# Editing a Two-Helix Face Against the ATP Synthase Epsilon Chain

A phenylalanine set in a strand, with leucines nearby, gives this target site its character: a greasy, aromatic patch with charged residues around it. The target is the epsilon chain of ATP synthase, the rotary enzyme that makes ATP. The binder is an 81-residue minibinder that meets the site with two helices. Every structure and every ranking described here came out of a computer model; nothing was measured at the bench.

Target sequence: MADDSAKHLEVALVAAERTVWQGQAKIVIARTTDGDVGILPGHAPLLGLLQGGTVQVRTVDDEYFVAAAPDGFISVANDRVSILAENAEMGHDIDLEEAKRALEQAQATGTDSEDEQEQVRVAEARVRAAEKAS

Starting binder sequence: LEELEREIDQLKQRMKELKGEFRAIKRAKQAVIDEMGGTALADIIVGEKDRIMMGILDEYKSVMADYRAKRIRLKALRAAQ

Computed backbone of the complex, before any changes:
Amino acid sequence: MADDSAKHLEVALVAAERTVWQGQAKIVIARTTDGDVGILPGHAPLLGLLQGGTVQVRTVDDEYFVAAAPDGFISVANDRVSILAENAEMGHDIDLEEAKRALEQAQATGTDSEDEQEQVRVAEARVRAAEKAS
Amino acid sequence: LEELEREIDQLKQRMKELKGEFRAIKRAKQAVIDEMGGTALADIIVGEKDRIMMGILDEYKSVMADYRAKRIRLKALRAAQ
Repeated sequence: MADDSAKHLEVALVAAERTVWQGQAKIVIARTTDGDVGILPGHAPLLGLLQGGTVQVRTVDDEYFVAAAPDGFISVANDRVSILAENAEMGHDIDLEEAKRALEQAQATGTDSEDEQEQVRVAEARVRAAEKAS
Repeated sequence: LEELEREIDQLKQRMKELKGEFRAIKRAKQAVIDEMGGTALADIIVGEKDRIMMGILDEYKSVMADYRAKRIRLKALRAAQ
């Protein structure tokens, strides 16, 4: 039996209203302004901004989940991954049809301001996370 | 109740400010890498910007935790009414 307890990440995914998930993971995949990054135990330090995307996690129990984590932060150091996003949600908690309608509304409101563009990015991430969770 | 709502709004505004500051410094860091990458001077400047970004992240964690705690308190107070 392999000793896989020595090769894991300590992960916290925190939204403004709650800790969305906290636990031990084998792999974290996040979308950042520099592209997608895959984080394994031993990963070099990283400070980044999340961009319009999903966070995908494979736990030490080989469970897999996806979450929406638009426009937040990711910090990696010493096998610890902190993901801080005001609007983070587990993909399986998102109603896909409601998310699609919210995306249409955000796009119809316009994309002239930074706030409007952020609303579209948040809505897009929610749709993507809900689709991947199905 | 009204005072708690104002505190929550101020914390949310501070979170927005911190994100903007982090974003600005990250862009400045990228510009140094693009213009001077591979030099010892660039490494020093990048390191300084990373330290500033870590400080912003530390404050953001603290502000977000306070924001969350106050949101929970507000929800409880509204439910009691």

The phenylalanine is the target's Phe73. In the starting model, binder residues Phe22, Leu57 and Tyr60 rest against it, Phe22 also reaches the target's Leu47, Gly48 and Leu49, and Tyr60 also touches Leu84. Charged binder residues pair with target acids around this core. Each variant below carries one edit to the incumbent, the best-ranked design so far.

## Phe22 to Tyr

This edit changed binder residue Phe22, on the first helix, to Tyr. The variant ranked far worse than the starting design, which stayed the incumbent. Phe22 had rested on the target's Leu47, Gly48, Leu49 and Phe73. The model gave no reliable placement for the variant, so its contacts cannot be read. One plausible reason is that tyrosine brings a polar hydroxyl into a mostly nonpolar pocket.

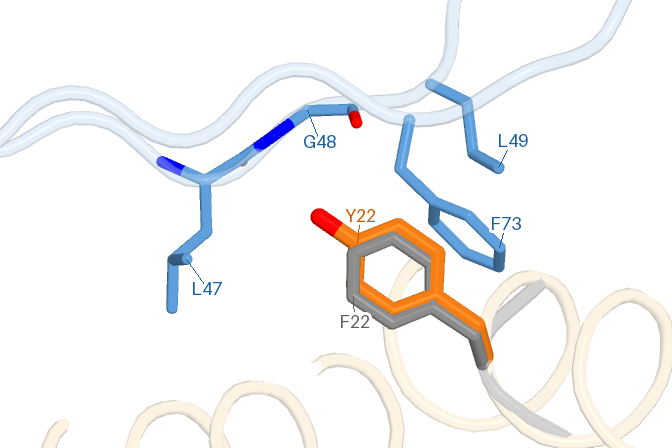
Phe22 to Tyr, with the old side chain in gray, the new one in orange and the target's Leu47, Gly48, Leu49 and Phe73 in blue; the variant is laid onto the earlier design's pose. Here and below, any dashes link polar atoms that lie close in one sampled model; the text follows the consensus of the predictions, so the two can differ.

## Lys16 to Arg

Here Lys16, also on the first helix, became Arg. The variant ranked better and became the incumbent. The lysine had made only marginal contact with the target's Asp115. The arginine rested against Glu114 and formed salt bridges with Asp115 and Glu118. Both side chains are positive, so the gain probably reflects arginine's larger, charge-spreading head group, which suits a cluster of acids.

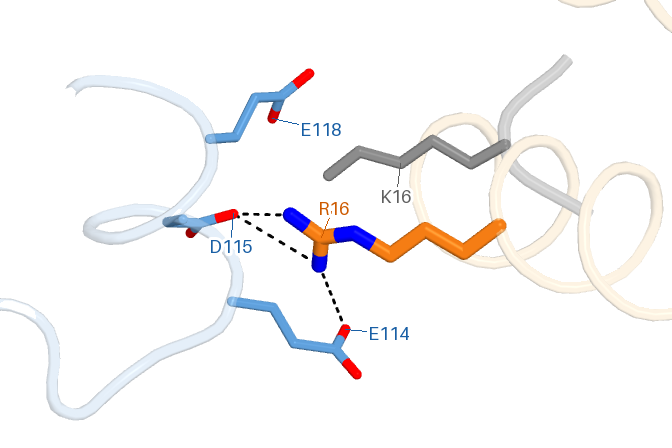
Lys16 to Arg beside the target's Glu114, Asp115 and Glu118.

## Tyr60 to Asp

The next edit turned Tyr60, on the second helix, into Asp. It ranked far worse, and the Arg16 design remained the incumbent. Tyr60 had touched the target's Phe73 and Leu84; Asp60 kept only Phe73. Elsewhere, the binder's Lys26 gained a hydrogen bond to the backbone of the target's Leu47, which did not make up the difference. A small, negatively charged side chain is likely a poor substitute for an aromatic ring against these nonpolar neighbors.

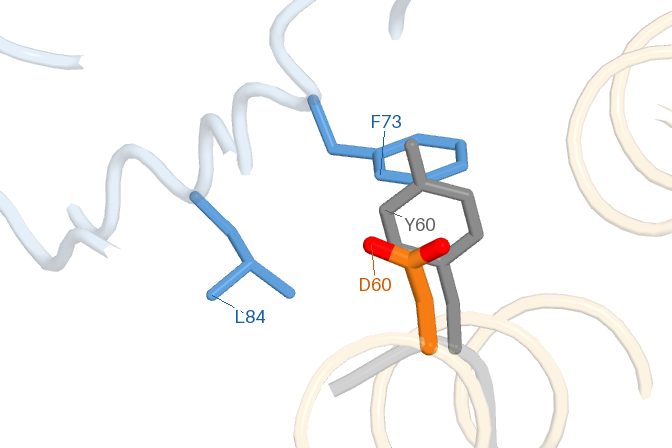
Tyr60 to Asp beside the target's Phe73 and Leu84.

## Phe22 to Ser

This variant replaced Phe22 with Ser. It fell far below the incumbent and was not carried forward. The original ring had covered the target's Leu47, Gly48, Leu49 and Phe73, while the serine variant had no pose that could be trusted. Serine is small and polar, so it probably cannot fill the space the ring occupied.

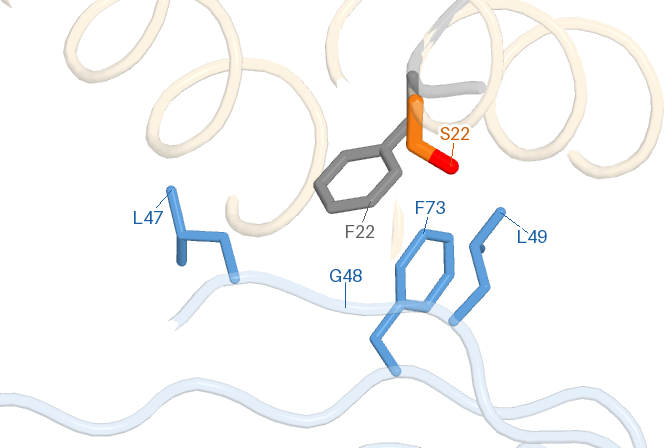
Phe22 to Ser near the target's Leu47, Gly48, Leu49 and Phe73, with the variant laid onto the earlier design's pose.

## Phe22 to Tyr, with Arg16 in place

The tyrosine edit was tried again, now in the design carrying Arg16. Once more it ranked far worse, leaving the incumbent unchanged. This time the pose was readable: Tyr22 still touched the target's Leu47, Leu49 and Phe73, and its side chain formed a hydrogen bond to the backbone of Leu47. Contact with Gly48 was gone, and several second-helix contacts were rearranged. The added hydrogen bond evidently did not rescue the ranking, which fits the idea that a polar group costs more here than it returns.

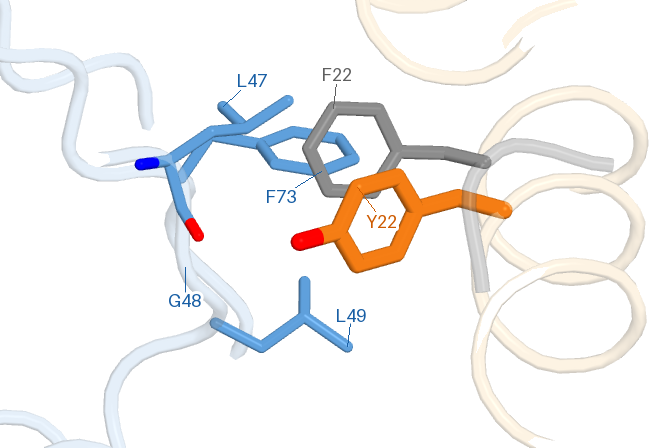
Phe22 to Tyr in the Arg16 design, beside the target's Leu47, Gly48, Leu49 and Phe73.

## Tyr60 to Lys

Tyr60 was changed to Lys. The result ranked far worse, and the incumbent held. Lys60 kept contact with the target's Phe73 and picked up Glu86, but lost Leu84. The whole pose shifted: the binder's Lys12 lost its salt bridge with Glu86, and Lys19 came close to the target's Arg121, a like charge. As with Asp, the likely problem is a charged chain where an aromatic one had covered nonpolar surface.

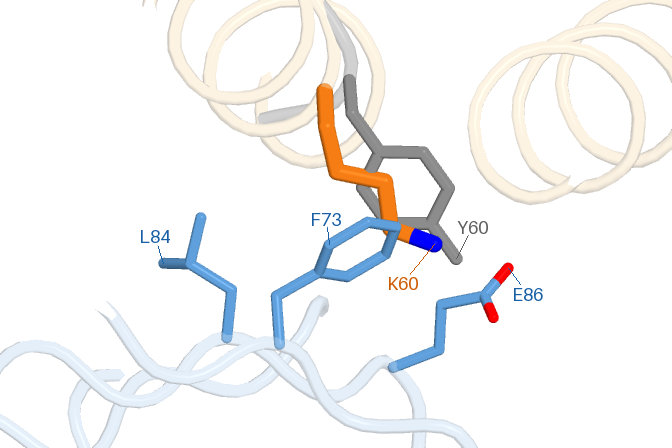
Tyr60 to Lys beside the target's Phe73, Leu84 and Glu86.

## Tyr60 to Met

In this variant Tyr60 became Met. It too ranked far worse than the incumbent, which stayed in place. Met60 still touched the target's Phe73 but no longer Leu84. Methionine is nonpolar, so charge cannot be the whole story at this position; the missing aromatic ring is a reasonable suspect.

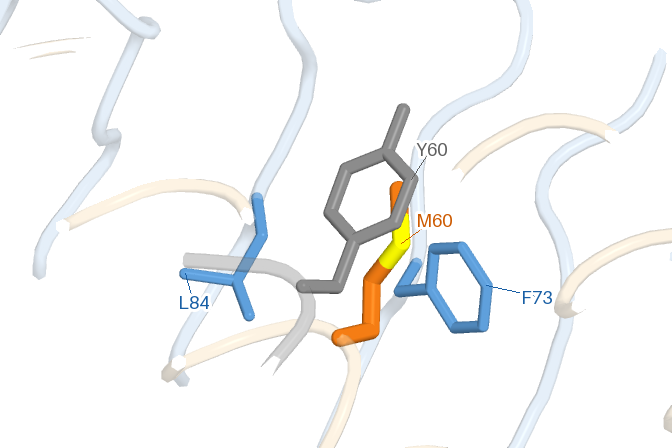
Tyr60 to Met beside the target's Phe73 and Leu84.

## Arg68 to Ile

This edit put Ile in place of Arg68, farther along the second helix. The variant ranked worse, and the incumbent was kept. Both side chains rested on the target's Ala16, and the binder's Met64 even gained contact with Ala85. The listed contacts therefore do not account for the drop.

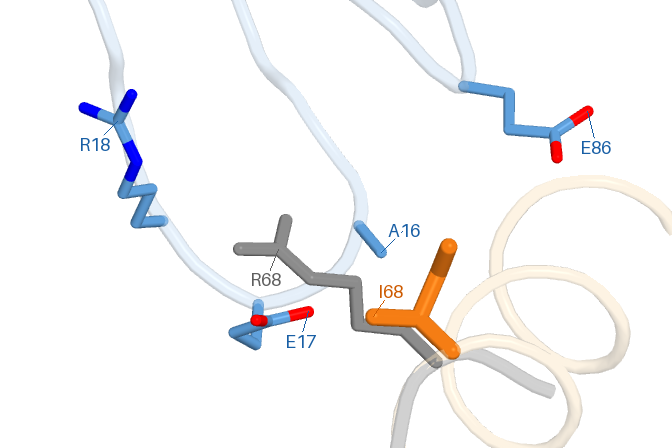
Arg68 to Ile near the target's Ala16, Glu17, Arg18 and Glu86.

## Phe22 to Trp

Phe22 was exchanged for Trp. The variant ranked far worse, so the incumbent did not change. Trp22 kept every one of the phenylalanine's contacts: the target's Leu47, Gly48, Leu49 and Phe73. Around it, Leu57 gained contact with Leu47, Met53 lost it, and Met64 lost Ala16. The contacts alone do not explain so large a drop, though tryptophan's extra bulk may fit the pocket poorly.

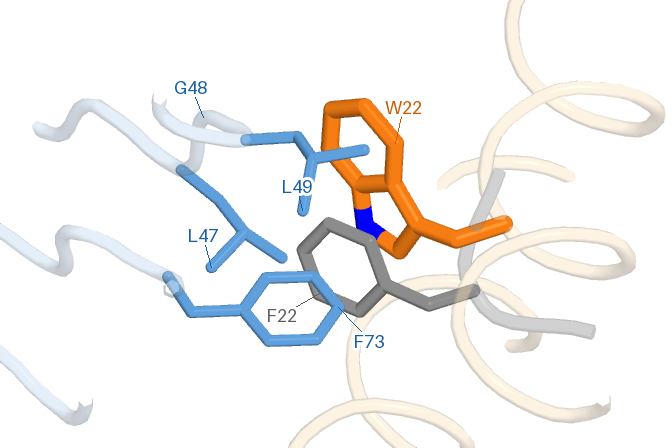
Phe22 to Trp beside the target's Leu47, Gly48, Leu49 and Phe73.

## Met53 to Glu

The residue edited here was Met53, on the second helix, which became Glu. This ranked worse, and the incumbent stood. Met53 had rested on the target's Leu47; Glu53 hardly reached it, and neighboring Met54 lost its own contact with the same leucine. A negative charge probably suits this nonpolar neighbor less well than methionine does.

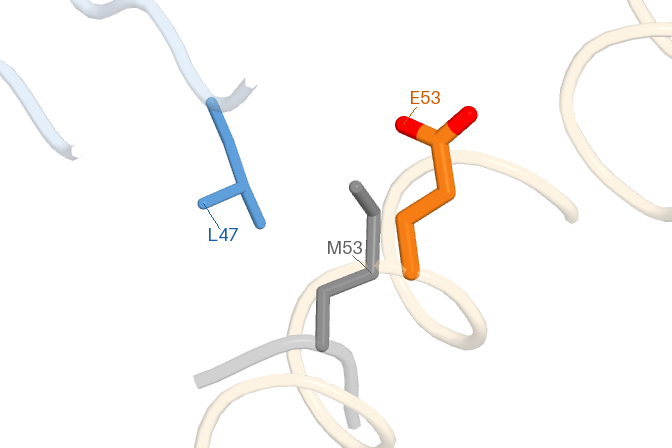
Met53 to Glu beside the target's Leu47.

## Leu57 to Tyr

Leu57, on the second helix, was changed to Tyr. The variant ranked better and became the incumbent, now carrying Arg16 and Tyr57. Leucine had touched only the target's Phe73, whereas Tyr57 reached Leu47, Phe73, Ser75 and Leu84. Some contacts were given up, including those of Met53 with Leu47 and Met64 with Ala16. The larger aromatic side chain likely helped by covering more of the patch around Phe73.

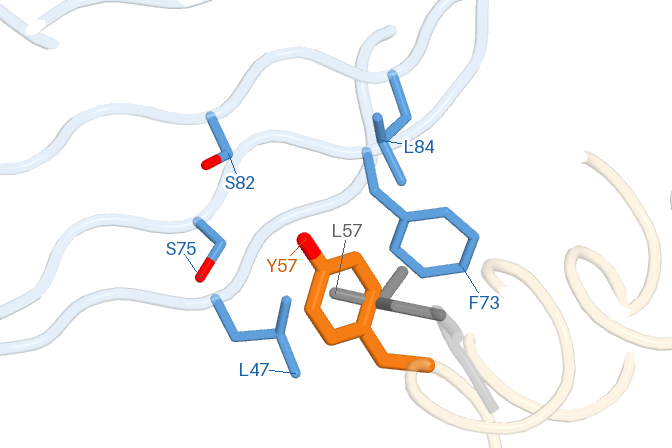
Leu57 to Tyr beside the target's Leu47, Phe73, Ser75, Ser82 and Leu84.

## Phe22 to Met

This variant swapped Phe22 for Met. It ranked worse than the incumbent and was set aside. Met22 kept the target's Leu47 and Phe73 but lost Gly48 and Leu49. The binder's Lys19 also lost its salt bridge with Asp71, and Arg23 moved close to the like-charged Arg121. Methionine is nonpolar but has no ring, so it may simply cover this pocket less fully.

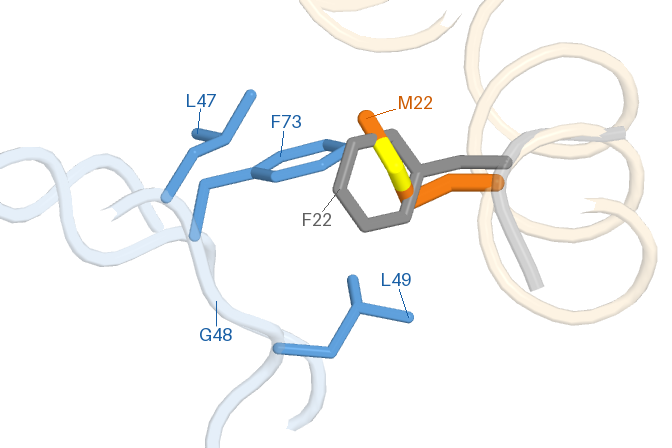
Phe22 to Met beside the target's Leu47, Gly48, Leu49 and Phe73.

## Arg68 to Lys

Arg68 was replaced by Lys. The variant ranked worse, and the incumbent remained. In this design Arg68 had touched the target's Val14 and Ala16, and its side chain had formed hydrogen bonds to the backbone of Ala15 and Ala16. Lys68 lay against Ala16, Glu17 and Arg18 without those bonds. Because the positive charge was kept, the lost hydrogen bonds are the likelier cause.

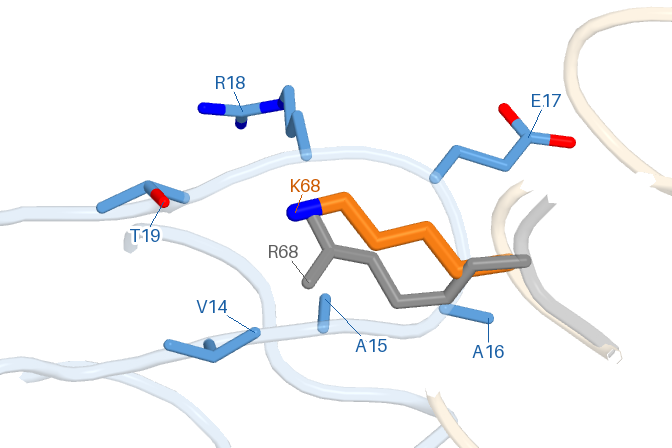
Arg68 to Lys near the target's Val14, Ala15, Ala16, Glu17, Arg18 and Thr19.

## Met64 to Phe

The edit at Met64, on the second helix, introduced Phe. This variant ranked better and took over as the incumbent, adding Phe64 to Arg16 and Tyr57. Phe64 kept the methionine's contacts with the target's Val14, Ala15 and Leu84, and added Ala85 and Glu86. Lys19 lost its salt bridge with Asp71 and its contact with Phe73, yet the ranking still rose. A bulky aromatic ring probably covers this largely nonpolar stretch better.

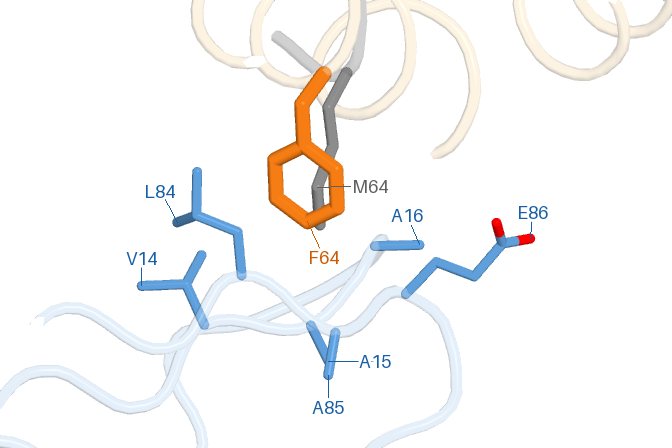
Met64 to Phe beside the target's Val14, Ala15, Ala16, Leu84, Ala85 and Glu86.

## Ile72 to Gly

Ile72, toward the end of the second helix, became Gly. The variant ranked about level with the incumbent, which was retained. Ile72 had rested on the target's Glu17, and Gly72 made no lasting contact. A nonpolar side chain against a charged one probably contributed little to begin with.

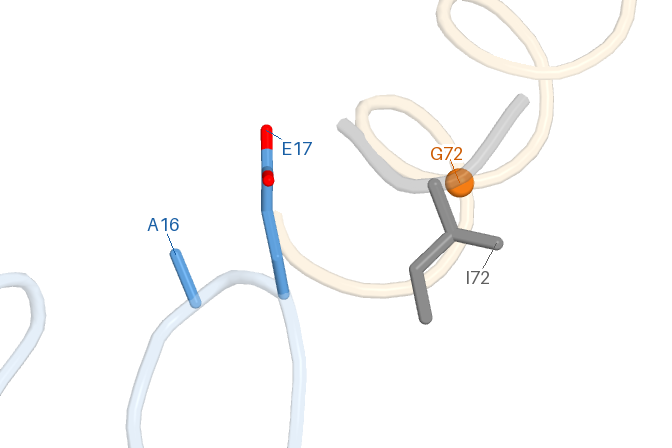
Ile72 to Gly near the target's Ala16 and Glu17.

## Phe22 to Asp

This edit made Phe22 an Asp. The variant ranked far worse, and the incumbent was unchanged. Asp22 held on to the target's Leu49 but lost Leu47 and Phe73. Lys26 gained a hydrogen bond to Thr33, while Tyr60 lost Leu84. A negative charge is likely badly matched to the nonpolar surface that the phenylalanine had covered.

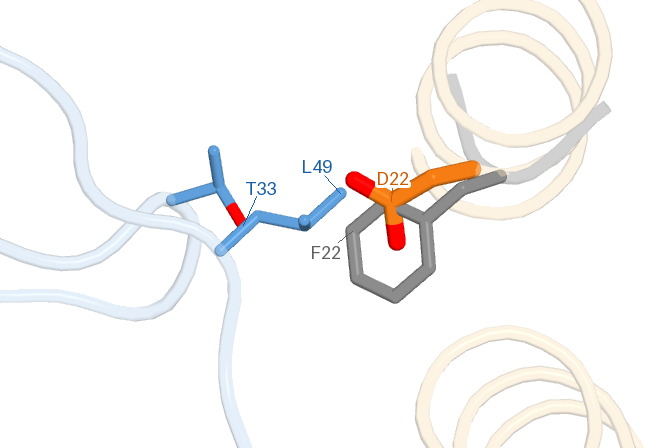
Phe22 to Asp near the target's Thr33 and Leu49, with the old binder laid onto the new pose.

## The resulting design

The best-ranked design carries three changes from the start: Lys16 to Arg, Leu57 to Tyr and Met64 to Phe. Together they ranked far better than the starting binder, and the model was confident in the predicted interface.

Final binder sequence: LEELEREIDQLKQRMRELKGEFRAIKRAKQAVIDEMGGTALADIIVGEKDRIMMGIYDEYKSVFADYRAKRIRLKALRAAQ

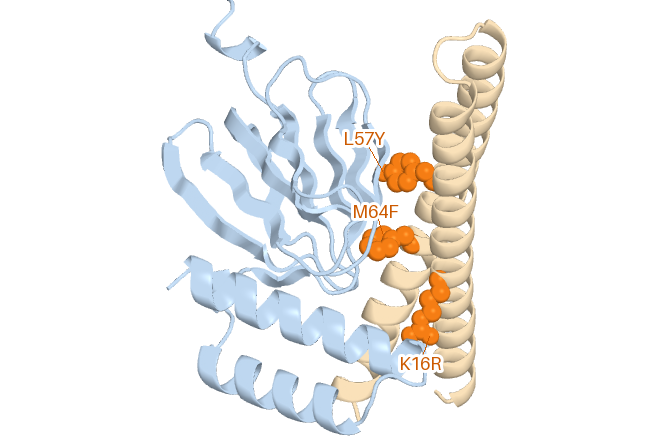
The whole complex, with the target in pale blue, the binder in pale orange and the side chains that differ from the start shown as orange spheres.

## What this target wants from a binder

The predictions favor a nonpolar, aromatic core around the target's Phe73, Leu47, Leu49 and Leu84. Position 22 is the most demanding: phenylalanine outranked tyrosine, serine, tryptophan, methionine and aspartate, so the advice is to keep it and to avoid polar, charged or bulkier replacements. Position 60 favors tyrosine over aspartate, lysine and methionine, and every replacement lost Leu84. Larger aromatic side chains were also preferred at 57 and 64, although only one edit was tried at each.

Around that core, charge matters. Arginine at 16 suits the target's Asp115 and Glu118, and arginine at 68 was preferred to both lysine and isoleucine, perhaps for its hydrogen bonds to the target's backbone near Ala15. Glutamate at 53, facing Leu47, is best avoided. Position 72 looks tolerant. The salt bridges from Lys12, Lys26 and Arg71 to target acids are sensible to keep, but no variant tested them.